Engineer: The target is phosphatidylethanolamine N-methyltransferase from Cereibacter sphaeroides.

Target sequence: MELDAVSRSYKRWAIYDFSFGKVSESPRRRTAAHVNARGGRVLEVGVGTGLSLPLYSHRVAVTGIDFSHEMLARAREKVEEMGLEPVKELRQMDARELDFPDETFDTVVAMFLVSVVPEPERVVSEMARVCRKGGEVVIVNHFARDKGPLAAVEKALARFENTLGWHSDFAIERVTADPRLEVVEQTPMSPGGLFTFLRFQRR

Starting binder sequence: SEEEIKEYIKEMAKEIKKTLKMMEDMLDDEDKKFFKELSKFVQKIFDKYEDLDIKAYILSLQMIILNDYVFFGFAPEDDEEFRRYYNRYFRRR

Backbone model:
């Protein structure tokens, strides 16, 4: 691998952490606070570069997974550099086939993931499977708007959406259909309700 | 609160400029044109609406579009597993 390619890879992820970290900061902090308050064993599906990992407290034992080896390399660097004791394991894994026993975790979390993976219904089904009965599944994501001035703003941006992978058409119904999961909270999050906090009780 | 939204708008506008500057030497001429067009469009919406929630929202969308481009648009062409997994969202240039 050429030095320039390695340098561009690190720069890419630095830009990613800086930009996405800013827009997602408030939702991440609020979600992590909820998860910490619950305590116990936590699975974070789609940890990415690990922006959420510093936010977990000693009350939880976190296992994180992501499909991308490159993103996990960045996440592992954060765990090592910051001494993130709550993070017990980071594994490469396809979220459609979670290599954990049924009912392993007290809380299963996906932040900013379900709209960018293949087969989100299957991912949610696996999240439900590995979450213990009486536990929680938490999803934070942007979902399609059908009305109002904010929907009009999103529609006006459609020309830019088709070239960049933004999904103003990802319906919340794609992640609320699993019969083992009952929606117990659906809360808009800053900025301006851009993200939705979905909290499910595992039956 | 109105004060929190104003602070968010100010900070996000600053961070968008920083992000574009960080990206600058990674962009070819077509990418630069694309982001100039995006910035002009965002500015138009920003100036059109007095509503602070709309201003905050359009800036947040701009930042997400920049971030999506870094995540998907700069993905290495030789990372076949990444492209296969996220292929629905991977933009080819």
């Amino acid at each position: 691998m050429e030095l320039d390619a390695v340098s561009r890879s690190y720069k890419r992820w630095a830009i990613y952490d800086f930009s996405f970290g800013k827009v997602s900061e408030s939702p991440r902090r609020r979600t992590a606070a909820h998860v910490n308050a619950r305590g116990g064993r936590v699975l974070e599906v789609g940890v990415g570069t690990g922006l959420s990992l510093p936010l977990y407290s000693h009350r939880v034992a976190v296992t994180g997974i992501d499909f991308s080896h490159e993103m996990l390399a960045r996440a592992r660097e954060k765990v090592e550099e910051m001494g993130l004791e709550p993070v017990k394991e980071l594994r490469q894994m396809d979220a459609r086939e979670l290599d954990f026993p049924d009912e392993t975790f007290d809380t299963v979390v996906a932040m900013f993931l379900v709209s960018v993976v293949p087969e989100p219904e299957r991912v949610v089904s696996e999240m439900a499977r590995v979450c213990r009965k009486g536990g929680e599944v938490v999803i934070v994501n942007h979902f399609a708007r059908d009305k109002g001035p904010l929907a009009a703003v999103e529609k006006a941006l459609a020309r830019f959406e088709n070239t960049l992978g933004w999904h103003s058409d990802f319906a919340i119904e794609r992640v609320t259909a699993d019969p083992r999961l009952e929606v117990v909270e659906q809360t808009p999050m800053s900025p301006g309700g851009l993200f939705t906090f979905l909290r499910f009780q595992r039956r | 609160s109105e004060e929190e939204i104003k602070e968010y708008i100010k900070e996000m506008a600053k961070e968008i400029k920083k992000t574009l500057k960080m990206m600058e030497d990674m962009l070819d001429d077509e990418d630069k044109k694309f982001f100039k067009e995006l910035s002009k469009f965002v500015q138009k919406i920003f100036d059109k609406y007095e509503d602070l929630d709309i201003k905050a929202y359009i800036l947040s969308l701009q930042m997400i579009i920049l971030n999506d481009y870094v995540f998907f648009g700069f993905a290495p062409e030789d990372d076949e597993e990444f492209r296969r997994y996220y292929n629905r969202y991977f933009r080819r240039r």

Analyst: Every structure and change in binding discussed here is predicted, not measured.

Engineer: Do the binder mutations Asp25→Trp and Tyr85→His make a better or a worse binder?

Analyst: Neither; predicted binding stays comparable. In helix 1, Trp25 trades a salt bridge to target Lys11 for packing against that lysine and Arg8. In helix 4, the shorter His85 still meets target Phe67, Asp94 and Pro118, but loses Val117 and a hydrogen bond to the Ala95 backbone. Gains and losses may cancel. The starting design remains the template, the best so far.

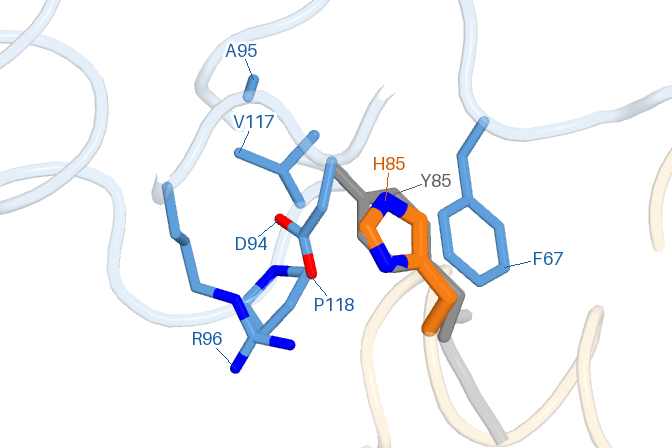
Binder Tyr85→His near target Phe67, Asp94, Ala95 and Pro118, with the old side chain gray, the new one orange and target residues blue. These views use one predicted model apiece and draw its polar contacts as dashes; a bond that most other predictions lack is treated as absent in the text.

Engineer: Describe the change in predicted affinity from Asp25→Glu with Asn67→Ser.

Analyst: It rises. Glu25 keeps the salt bridge to target Lys11. In helix 3, Ser67 gives up asparagine's hydrogen bonds to target Ser19 and the Tyr16 backbone, yet nestles against both residues and Phe20. A smaller side chain may fit better there, or glutamate may reach the lysine more comfortably; this step cannot separate them. Both enter the template.

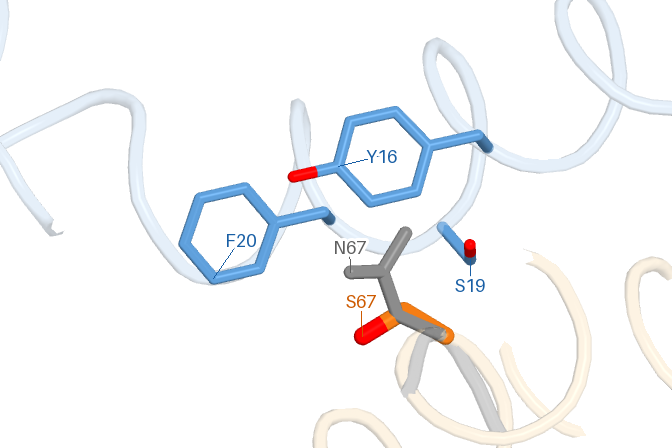
Binder Asn67→Ser beside target Tyr16, Ser19 and Phe20.

Engineer: Which way does affinity move with Met63→His and Ser67→Tyr?

Analyst: Downward, in the prediction. His63 keeps target Ser19 but loses Val23. Tyr67 adds that valine to serine's contacts, while binder Met12 and Ile64 lose touch with it. The bulky ring may disturb neighboring hydrophobic packing, though replacing the flexible methionine could also be responsible. The template stays.

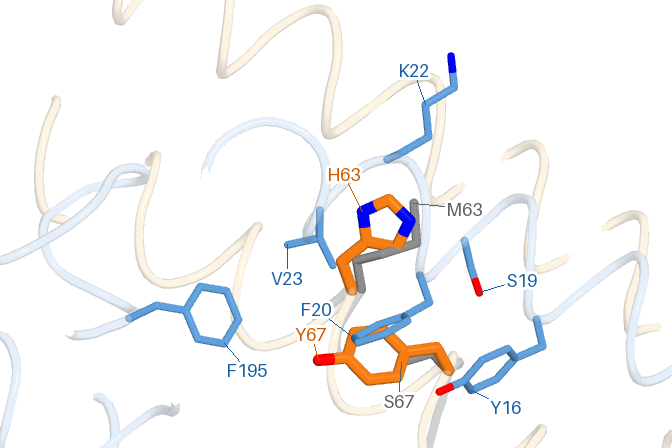
Binder Ser67→Tyr and Met63→His among target Tyr16, Ser19, Phe20 and Val23.

Engineer: Claim: Phe82→Gln with Tyr86→Phe binds better than the template. Agree or disagree?

Analyst: Disagree; it is predicted to be about equal. Gln82 hydrogen-bonds to target Arg12, which phenylalanine only grazes. Binder Tyr86 rests against target Val116, whereas Phe86 finds no lasting partner. The new polar contact may offset the lost packing. Neither mutation is kept.

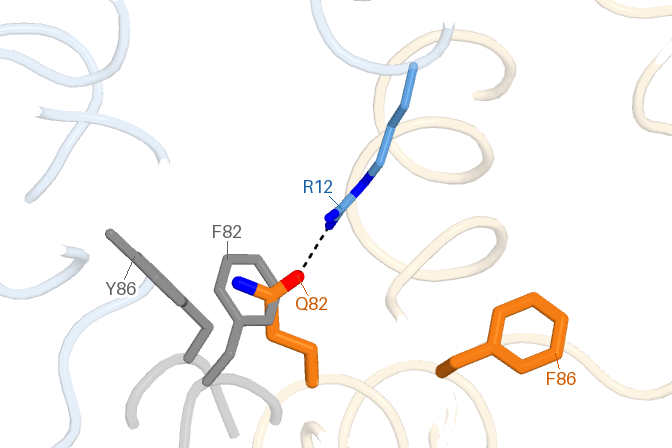
Binder Phe82→Gln and Tyr86→Phe with target Arg12, the old binder overlaid on the new pose.

Engineer: Would you expect Arg88→Leu and Tyr89→Val to loosen the binder's hold?

Analyst: No, the modelled hold is unchanged. In the binder's tail, Arg88 only brushes target Gly165, and Tyr89 has no stable contact. Leu88 now lies against target Trp166 and Val89 skims Asn162, but binder Phe72 and Glu81 lose packing elsewhere. The template stands.

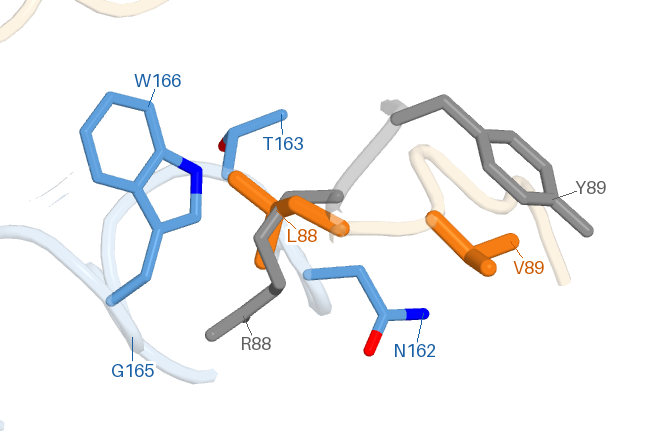
Binder Arg88→Leu and Tyr89→Val near target Asn162, Gly165 and Trp166.

Engineer: Is the binder better or worse with Ile64→Glu and Phe74→Leu?

Analyst: Better, by prediction. Ile64 touches target Val23 and Leu194; Glu64 leaves the valine, keeps the leucine and reaches target His142 with a hydrogen bond. Leu74 sits against target Arg12, as phenylalanine does. A longer side chain reaching the histidine plausibly helps, although neither mutation is tested alone. Both are carried forward.

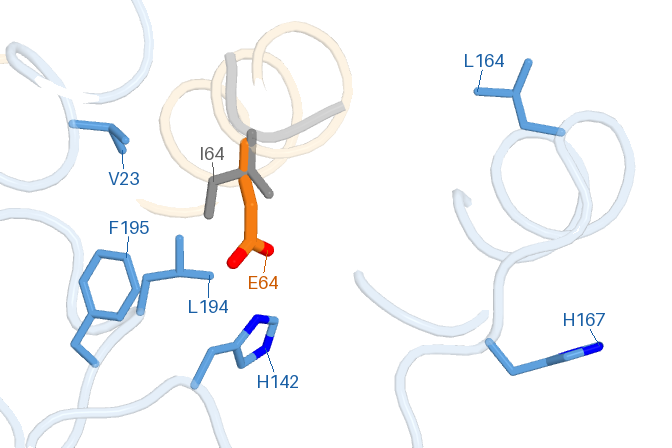
Binder Ile64→Glu among target Val23, His142 and Leu194.

Engineer: What happens to predicted affinity with Glu15→Asp and Arg88→Pro?

Analyst: It rises slightly. Asp15 retains the negative charge and the contacts with target Phe18 and Lys22. Arg88 touches target Val116 in the current template, while Pro88 meets Trp166. Binder Tyr86 and Phe90 also gain packing on target Val117. Proline restricts the backbone and may settle the tail, but its share of the gain is uncertain. Both join the template.

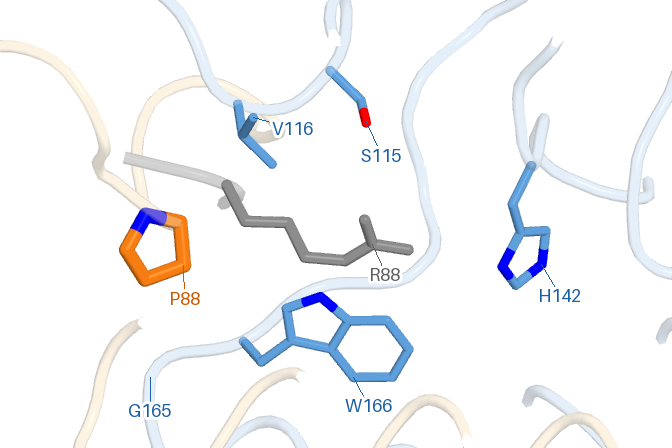
Binder Arg88→Pro near target Val116 and Trp166.

Engineer: In which direction do Leu38→Phe and Tyr89→Arg take affinity?

Analyst: Nowhere; computed affinity stays put. In helix 2, Phe38 meets target Phe160 just as leucine does. Arg89 exchanges contact with target Gly165 for a hydrogen bond to the Ser115 backbone and a salt bridge to Asp169. It also approaches target Arg174, whose like charge may cancel the benefit. Neither is adopted.

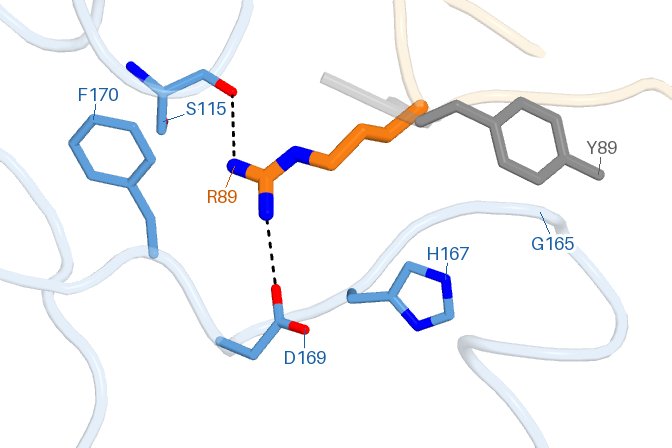
Binder Tyr89→Arg near target Ser115, Gly165 and Asp169.

Engineer: Suppose I claim that Ser60→His with Phe90→Tyr beats the template. Do you agree?

Analyst: I disagree; predicted binding is about equal. His60 keeps target Leu194 and adds Val23 and Pro191, while Tyr90 adds target Val116 to Val117 and Pro118. However, binder Met12 loses packing on target Val23, and binder Glu64 on target His142, so contact seems mainly redistributed. The template is unchanged.

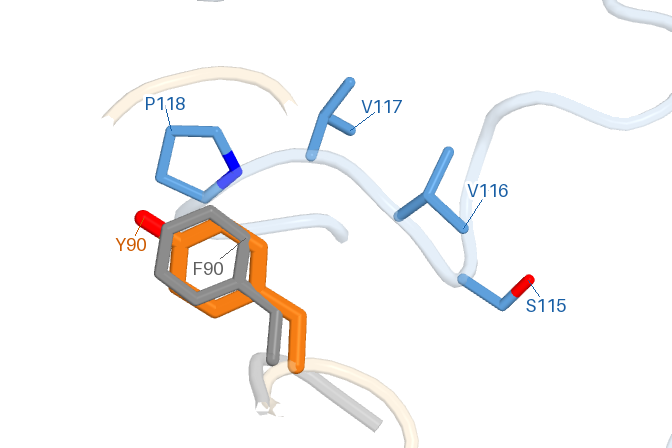
Binder Phe90→Tyr beside target Val116, Val117 and Pro118.

Engineer: Should Leu38→Phe paired with Ala56→Ser weaken the grip?

Analyst: No, the expected grip is the same. Phe38 touches target Leu164 as well as Phe160. Ala56 rests on target Pro191, whereas the more polar serine only grazes it and Gly192. With either partner mutation, the larger ring at binder position 38 brings no net gain, so the template keeps leucine and alanine.

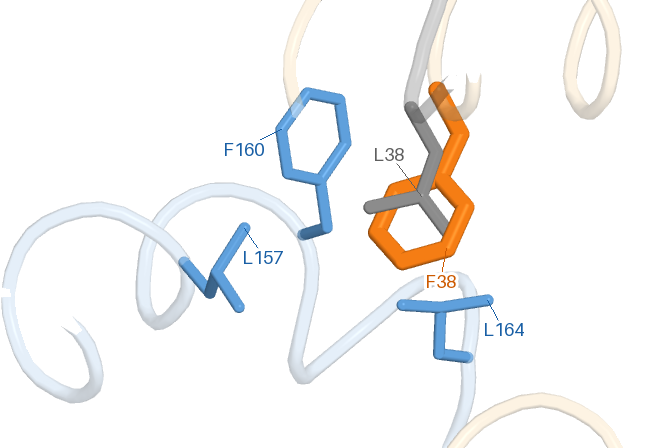
Binder Leu38→Phe with target Leu157, Phe160 and Leu164.

Engineer: Assess Met63→Glu with Glu64→Met: a better binder or a worse one?

Analyst: Neither; the prediction is comparable. Glu63 preserves the contacts with target Ser19 and Val23. Met64 loses the hydrogen bond to target His142 but still lies against it and Leu194, adding Trp166 and Phe195. Hydrophobic packing may substitute for the polar bond. This step leaves the template alone.

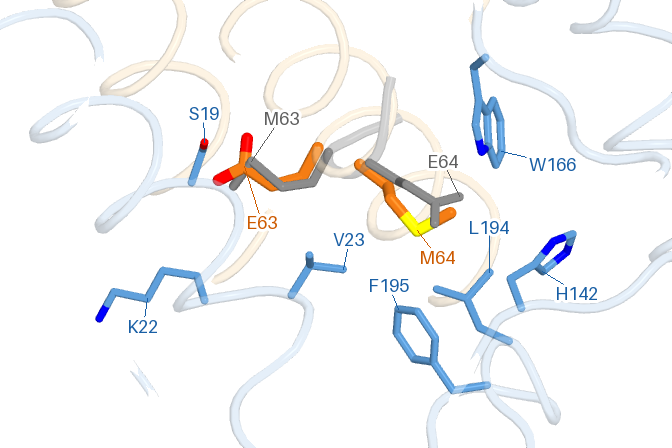
Binder Glu64→Met and Met63→Glu with target Ser19, Val23, His142, Trp166 and Phe195.

Engineer: How does predicted affinity respond to Lys18→Tyr and Ile54→Met?

Analyst: It holds steady. Tyr18 leans on target Phe18, as the binder's lysine does, and Met54 extends isoleucine's contact with target Pro149 to Leu150. A hydrogen bond also appears between binder Tyr89 and the backbone of target Gly165. The contacts do not explain why these additions bring no benefit. Neither mutation is retained.

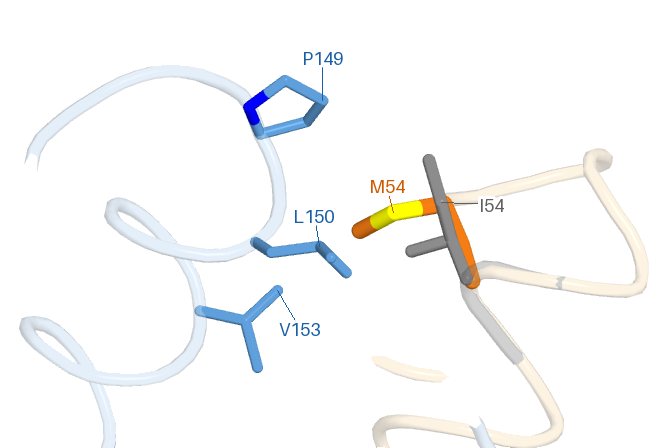
Binder Ile54→Met beside target Pro149, Leu150 and Val153.

Engineer: Where does affinity go with Leu61→Met and Phe90→Leu?

Analyst: It stays level in the prediction. Met61 has the same target partners as leucine, Glu154 and Leu157. Leu90 leaves target Val117 and Pro118 for Trp166 and a backbone-to-backbone hydrogen bond with Gly165. The tail seems to have alternative placements of similar worth. The template carries on as it is.

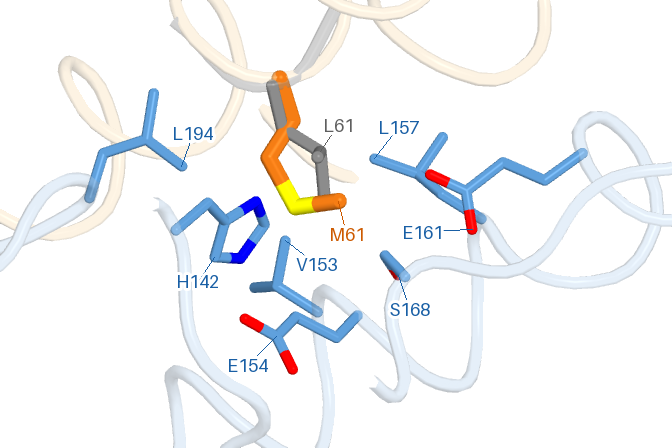
Binder Leu61→Met near target Glu154 and Leu157.

Engineer: Would Pro76→Trp with Glu81→Trp loosen the hold on the target?

Analyst: Yes, the modelled hold loosens. Pro76, in a binder loop, lightly touches target Arg12, while Trp76 finds no consistent partner. Trp81 keeps target Phe67 and adds His69 and Gln92, but binder Val70 loses both its packing and its backbone hydrogen bond with target Arg12. Removing proline or adding bulk may shift the end of helix 3. Both mutations are dropped.

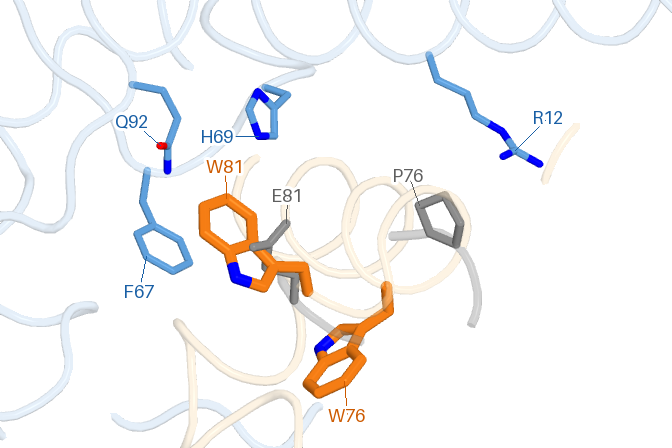
Binder Glu81→Trp and Pro76→Trp with target Arg12, Phe67, His69 and Gln92.

Engineer: Which design is best overall?

Analyst: The template carrying Glu15→Asp, Asp25→Glu, Ile64→Glu, Asn67→Ser, Phe74→Leu and Arg88→Pro. It is predicted to bind far better than the start, with a confidently modelled interface.

Final sequence: SEEEIKEYIKEMAKDIKKTLKMMEEMLDDEDKKFFKELSKFVQKIFDKYEDLDIKAYILSLQMEILSDYVFFGLAPEDDEEFRRYYNPYFRRR

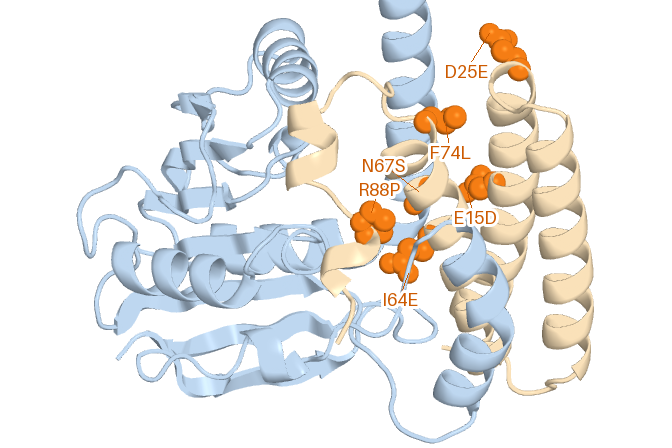
The whole final complex, with the target pale blue, the binder pale orange and side chains that differ from the start as orange spheres.

Engineer: What does this target want from a binder?

Analyst: The predictions favor broad hydrophobic packing with well-placed polar contacts. Helix 3 carries much of it: binder Tyr57 hydrogen-bonds to target Glu154, while binder Val70 and Phe71 cover target Tyr16 and hold Arg12 through their backbones. Binder Phe34, Leu38 and Phe41 surround target Phe160, and binder Tyr85 lies against target Phe67 and Pro118.

Among the varied binder positions, they favor a small serine at 67, glutamate at 25 facing target Lys11, and a long side chain at 64 reaching target His142, either glutamate or apparently methionine. Leucine at 74 accompanies that gain, and proline at 88 with aspartate at 15 adds a little. All these preferences rest on paired mutations.

They disfavor tyrosine at 67 with histidine at 63, and tryptophans at 76 and 81 together. Larger side chains elsewhere often add contacts without improving predicted binding, so the safer course appears to be preserving the packing around target Val23 and the backbone bonds to target Arg12.